The target is an aminoglycoside phosphotransferase domain-containing protein from Bacillales.

Target sequence: MKEGTFFLNSLEEVLSCWKQYDWEVKLKKVLNKKVKLVDEKIECLKNTREKTSIWKLILTDGREFIPIVLKIYKQPLKENHRLEINMYQKAYNIYQEFMPKLYWLEPNVNGEETWMFTECLQPLRGQIKLAPKHLEQIIPTVAKFHAITYDKRFLQHADLFDSSLPYFDSEEKVKERTKGIKKAKENLERAMKDPNLTELIAPRYKIIKKILKKGPVFFPEITESGQCLIHGDLHVHNICCENARDVENWKITLIDWESAKHYPCWYDLVVLVELLIDFRSDWQQSEEEIRRNCVQVYCEEMLKYGITFNEDPLNLLKKAYLQRTLEKKLSSHLQKVLGGGKSTLLKRYLEKIEVWGKELGLY

Starting binder sequence: ETPFDILEEAKEAVKEAVYKAFNEIIPKIEDPADREAFKKLKRAVGQAIFEVFQALRDAIEVIWYDGDWAELAKYLEDDN

The two are predicted to dock like this:
Amino acid sequence: MKEGTFFLNSLEEVLSCWKQYDWEVKLKKVLNKKVKLVDEKIECLKNTREKTSIWKLILTDGREFIPIVLKIYKQPLKENHRLEINMYQKAYNIYQEFMPKLYWLEPNVNGEETWMFTECLQPLRGQIKLAPKHLEQIIPTVAKFHAITYDKRFLQHADLFDSSLPYFDSEEKVKERTKGIKKAKENLERAMKDPNLTELIAPRYKIIKKILKKGPVFFPEITESGQCLIHGDLHVHNICCENARDVENWKITLIDWESAKHYPCWYDLVVLVELLIDFRSDWQQSEEEIRRNCVQVYCEEMLKYGITFNEDPLNLLKKAYLQRTLEKKLSSHLQKVLGGGKSTLLKRYLEKIEVWGKELGLY
Amino acid sequence: ETPFDILEEAKEAVKEAVYKAFNEIIPKIEDPADREAFKKLKRAVGQAIFEVFQALRDAIEVIWYDGDWAELAKYLEDDN
């Protein structure tokens, strides 16, 4: 590493460290099987300059192969990495059916790294061509997961979480939203002068400027109640399913828990449903039906857990979309295009700010 | 049945064929240092095969989903 991030590990370094420690003994206890690493089958799934690497390891008991995941974190741990580890160590007590099992956590490897070994589950990605109906197989699990900590229920489980868990109303998050809106105003002005953005922004410039003045909380009703532990990055690539070829009764688990937070429950549906619609042009001609069906499934499942909503659930989803977009995503996606990049979602964000902003009374 | 099933099968077939050649050669190498070097090469080639097939998977994903799923994941992970 000269001026940027450093790739965390090489394949040979992981193998060397494996041989140095008694992982097979520790994993024998957890798996209740005598296992050995098949070192020729190790694969690096991701090795980011952001201080993590992810490996698929294959163990054998002489009869079968047992895949496991190894996630390596560079010390000192970032807040989001501490949060993810806490999810597996403590929050797993209430979330066993929603996440991979933690096999072993080694907090200090060579004074430099934390190593976390977990169950390897099959990603939904690649098993089927995703269609809107498949969201209806995912959403019941999301609802069950949200219901455990919904509103005051979270207090029953607060001891499972520490200071790494973000809260919507924390001083840090209030400051972040205020800064995000200031940046959105600044980037909006820059976009009006940018030949790649002017045509897109000019028709809605005055509207967006007016709306942004109403921040940082645009819809108090979604923030004052209806909060729970959410996944925070709940897109289909973070979903595992061992039986995705079945027509129904999918067994869903979630991975990549580093974005978990205590936030409005609808934020997870914005990511799972609305952003997917925004990306799938072939779904957009039916978007109202897709949205309605997904919201209906979510609400039916939440009702099974004793949760009802005092406002039209479709409006709550739209409010969450706008709050999330206006507080952060508008600014970041404008910044990306201003910097010469591309944003598939920016046009949809702008259209929904205008259309739903009017529908929901922001202007 | 999906293109991703086909790619996974192809990846494993290619790894198996390459590994078969290594597995015939490595036990016949007398020098322990050379034997270990070939084991390391075998693992490096296996990782390279995985990375090639991951790139193919990413490219097909764009076509299969009629959109940039890899781009979507990047935008969602950029939670600044």

All structures and binding effects described here are computed predictions, not laboratory measurements.

## Variant 1: Lys15Ile + Phe50Tyr

In the starting binder, Lys15 forms a salt bridge with target Glu43, and Phe50 rests against target Glu43 and Leu45. With both mutations, predicted affinity is about unchanged, so the starting design remains the current lead. Ile15 finds no lasting partner and Tyr50 keeps only the Glu43 contact, which suggests that the lost interactions contribute little.

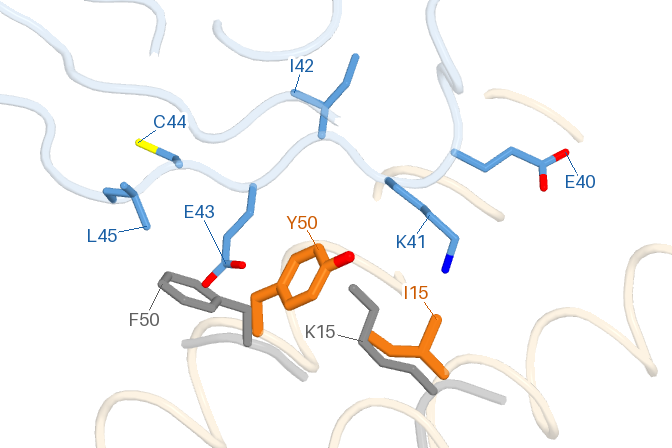
Lys15Ile + Phe50Tyr, with old side chains in gray, new ones in orange and target residues Glu40 to Leu45 in blue. Each close-up shows one of several predicted models, with close polar atoms joined by dashes; the text goes by what most predictions agree on, which may be fewer bonds.

## Variant 2: Asp68Asn

Asp68, in the loop before the binder's third helix, lies against target Phe279. The modelled interface improves with the amide, and this variant becomes the current lead. Asn68 touches the same ring, so contacts do not explain the gain; a neutral group may simply be easier to shield from water than a carboxylate.

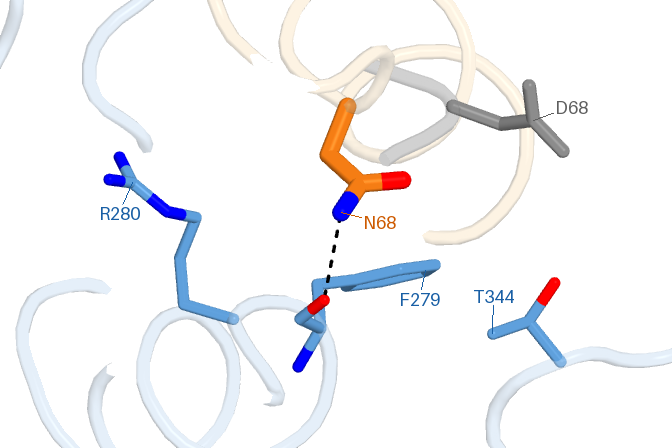
Asp68Asn beside target Phe279, Arg280 and Thr344.

## Variant 3: Asp5Trp + Lys42Tyr

Asp5, in the binder's first helix, pairs with target Arg245, while Lys42, in the second, lies along target Glu40 and forms a salt bridge with it. The double mutation is predicted to be severely damaging and is discarded. The binder cannot be placed reliably on the target, possibly because two charge pairs vanish at once.

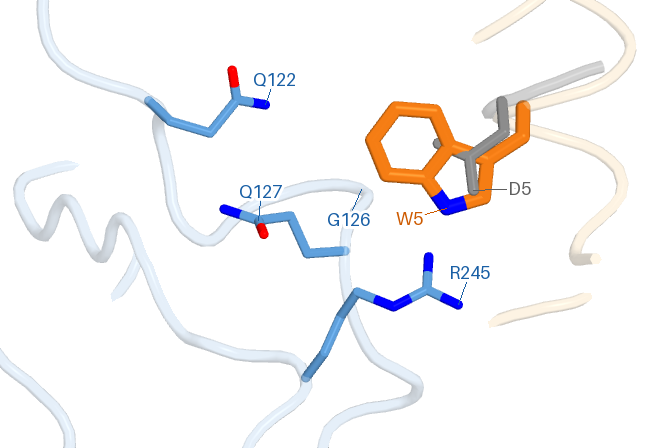
Asp5Trp with target Gln122, Gly126, Gln127 and Arg245.

## Variant 4: Asp5Asn + Lys40Phe + Glu51Trp

Binder Asp5 pairs with target Arg245, Lys40 leans on target Glu12, and Glu51 has no steady partner. Predicted affinity falls, and the current lead stands. Asn5 loses the salt bridge, Phe40 still meets Glu12, and Trp51 only grazes target Cys44. The missing charge pair is a plausible cause, although the three effects cannot be separated.

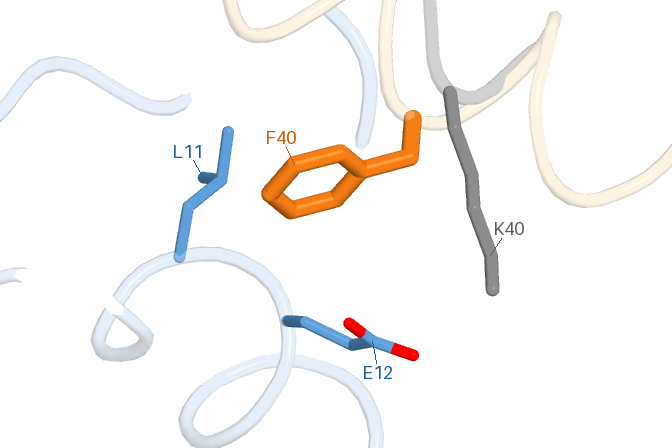
Lys40Phe near target Leu11 and Glu12.

## Variant 5: Lys42Tyr

Here binder Lys42, the salt-bridge partner of target Glu40, changes alone. The predicted effect is strongly negative, and the mutation is dropped. Tyr42 makes no stable contact, and binder Tyr19 also loses its packing against Glu40. The lysine probably anchors this patch, and its replacement could be enough to account for variant 3.

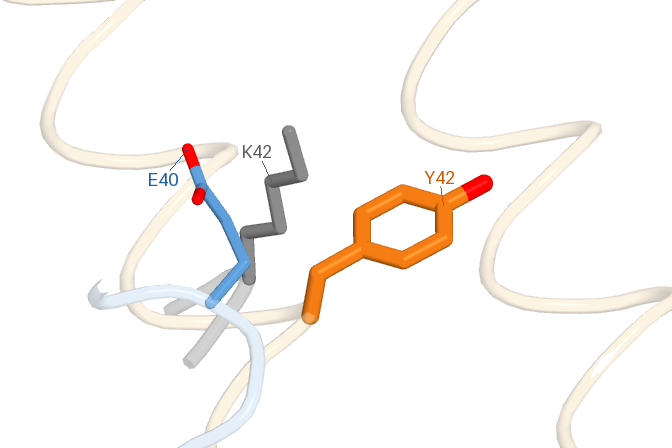
Lys42Tyr with target Glu40.

## Variant 6: Lys40Arg + Gln47Met + Ala73Leu

Binder Lys40 touches target Glu12, Gln47 sits against target Cys44 and hydrogen-bonds to its backbone, and Ala73 brushes target His237. The modelled interface deteriorates sharply, leaving the current lead in place. No dependable binding arrangement emerges. Methionine cannot reproduce the glutamine's hydrogen bond and leucine may crowd its site, but neither explanation is tested alone.

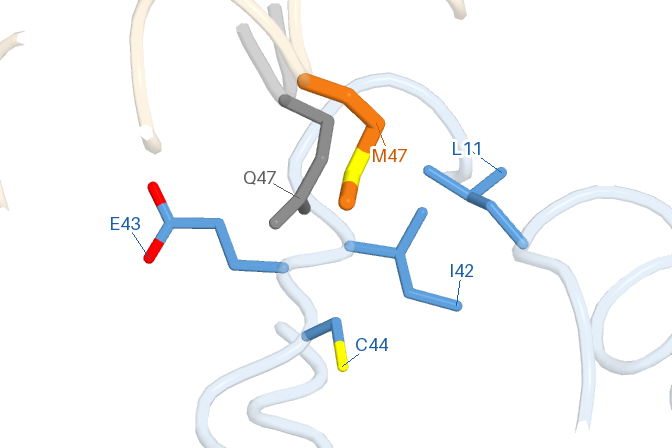
Gln47Met, superimposed on the earlier design's pose, with target Leu11, Ile42, Glu43 and Cys44.

## Variant 7: Glu12Ala

The binder's own Glu12 lies near another negative charge, target Glu43. Shortening it to alanine is predicted to be harmful, and the mutation is not kept. Ala12 has no steady partner, while binder Thr2 gains contact with target Gln127. These changes leave the loss unexplained, and show that removing an apparent repulsion need not help.

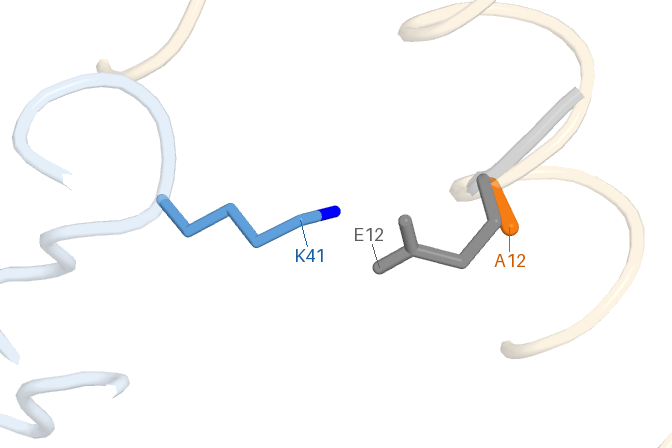
Glu12Ala with target Lys41.

## Variant 8: Leu76Asp

Leu76, in the binder's third helix, rests on target His235. Aspartate is predicted to be tolerated but offers no advantage, so leucine stays. Asp76 forms a salt bridge with target Arg324 while approaching the like-charged target Asp233. Attraction, repulsion and altered packing may roughly cancel.

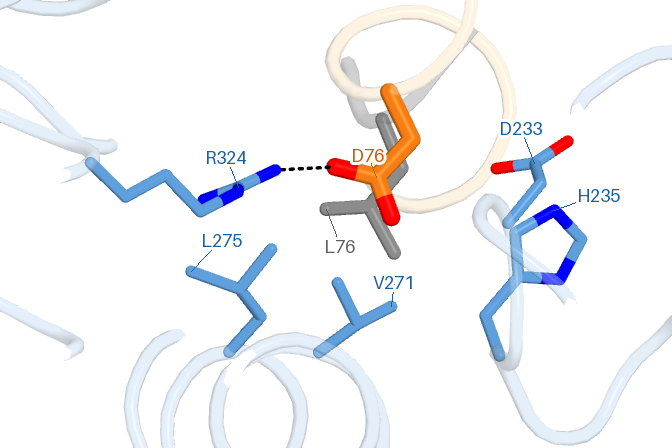
Leu76Asp among target Asp233, His235, Leu275 and Arg324.

## Variant 9: Glu12Ile + Tyr19Gln + Asp78Glu

Binder Glu12 neighbors target Glu43, Tyr19 lies against target Glu40 and hydrogen-bonds to its backbone, and Asp78 pairs with target Lys336. With all three replaced, predicted affinity falls, and the variant is set aside. Glu78 keeps its salt bridge, Gln19 retains only a hydrogen bond to Glu40, and Ile12 makes no lasting contact. Binder Lys11 and Lys42 lose their salt bridges, suggesting a looser hold on target Glu43 and Glu40.

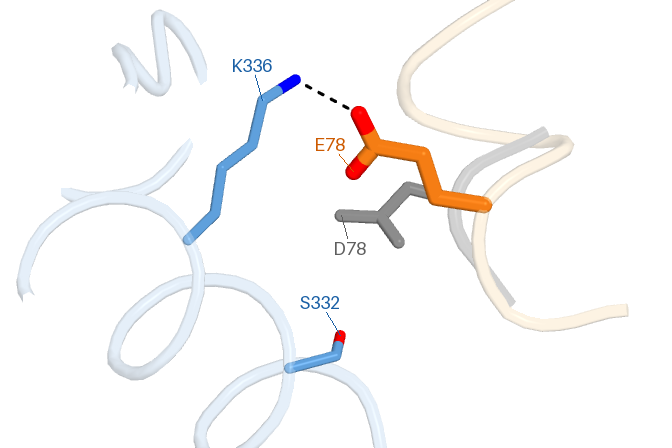
Asp78Glu beside target Ser332 and Lys336.

## Variant 10: Tyr65Gln + Asp66Gly

Tyr65, ending the binder's second helix, contacts target Ile128 and Lys129 and hydrogen-bonds to the Ile128 backbone. The adjacent Asp66 pairs with Lys129 but sits near target Asp282. Together the mutations are predicted to be advantageous, and both enter the current lead.

Gln65 hydrogen-bonds to the backbones of target Ile128 and Leu130, and its own backbone bonds to target Arg280, which Gly66 skims. Binder Asn68 gains a backbone-to-backbone hydrogen bond with target Phe279. Glycine's flexibility may let the turn settle into this network, apparently outweighing the lost salt bridge, though the credit belongs to the pair.

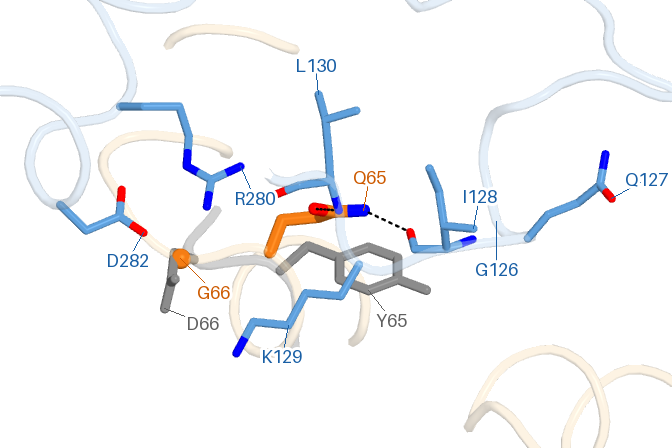
Tyr65Gln + Asp66Gly with target Ile128, Lys129, Leu130, Arg280 and Asp282.

## Variant 11: Lys15Asn + Asn80Arg

Binder Lys15 now only brushes target Glu40, Lys41 and Glu43. The terminal Asn80 hydrogen-bonds to target Asp233 and, through its backbone, to target Lys329. The predicted effect is neutral, and neither mutation is retained. Asn15 has no steady partner, while Arg80 pairs with Asp233 and touches target His235. At a chain end, the cost of ordering a long side chain may offset the new salt bridge.

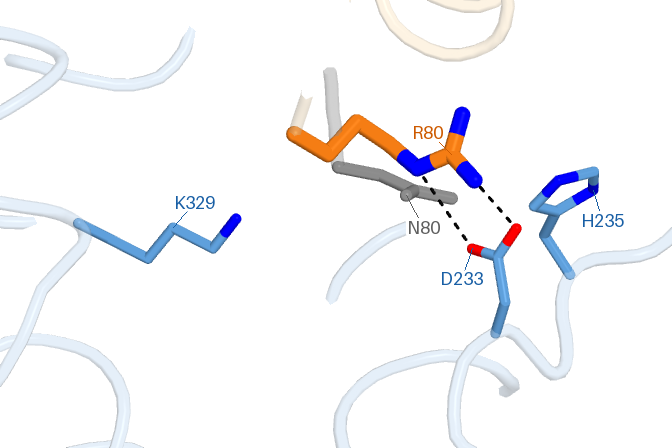
Asn80Arg with target Asp233, His235 and Lys329.

## Variant 12: Arg57Tyr + Leu72Phe + Asn80His

Binder Arg57 makes glancing contact with target Arg125 and Gly126, Leu72 rests on target Phe279, and Asn80 bonds to target Asp233 and Lys329. Predicted affinity rises, making this variant the current lead. Phe72 reaches target Val236 and Leu276 as well as Phe279, His80 keeps the hydrogen bonds and adds packing against Asp233, and Tyr57 makes no stable contact. Better filling of the hydrophobic patch is a likely contributor, but no mutation is isolated.

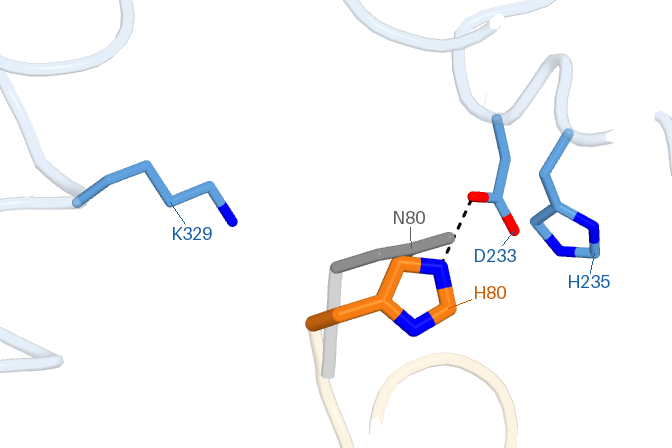
Asn80His with target Asp233, His235 and Lys329.

## Variant 13: Trp69Met

Trp69, in the binder's third helix, nestles among target Leu130, Leu276 and Arg280. Methionine is predicted to be harmful, so tryptophan stays. Met69 still meets Leu276 and Arg280 but loses Leu130, suggesting that a slender chain cannot span the site as the broad indole does.

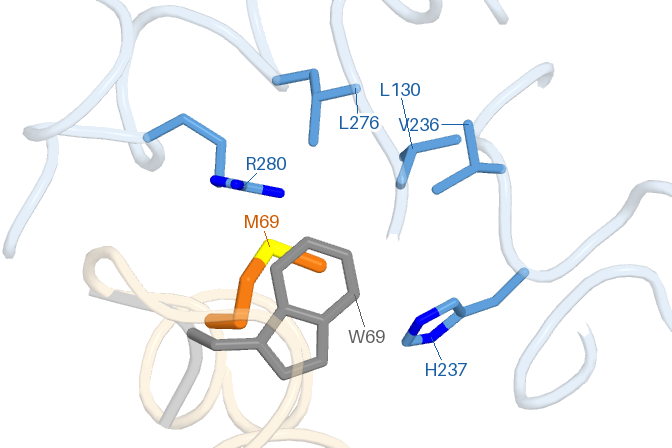
Trp69Met among target Leu130, Val236, His237, Leu276 and Arg280.

## What the predictions favor

The best design carries Arg57Tyr + Tyr65Gln + Asp66Gly + Asp68Asn + Leu72Phe + Asn80His and is predicted to bind far better than the starting binder.

Final sequence: ETPFDILEEAKEAVKEAVYKAFNEIIPKIEDPADREAFKKLKRAVGQAIFEVFQALYDAIEVIWQGGNWAEFAKYLEDDH

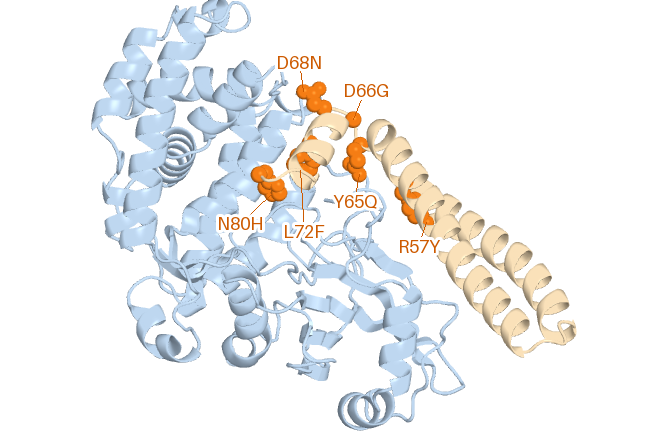
The final complex, with the target in pale blue, the binder in pale orange and mutated side chains as orange spheres.

The predictions favor large aromatic side chains at binder positions 69 and 72, facing target Leu130, Val236, Leu276 and Phe279. Just before them, they favor an uncharged turn of Gln65, Gly66 and Asn68 that hydrogen-bonds to the target backbone. Histidine suits position 80, although its support, like that for positions 65, 66 and 72, comes from combined mutations.

The target's acidic patch is best met with positive charge, most clearly binder Lys42 against target Glu40; binder Lys11 and Arg43 also form salt bridges there but remain unvaried. Binder positions 15, 50 and 76 appear more permissive. The predictions argue against tyrosine at 42, methionine at 69 and alanine at 12 and, less directly, against giving up the salt bridge of binder Asp5 or the hydrogen bond of binder Gln47.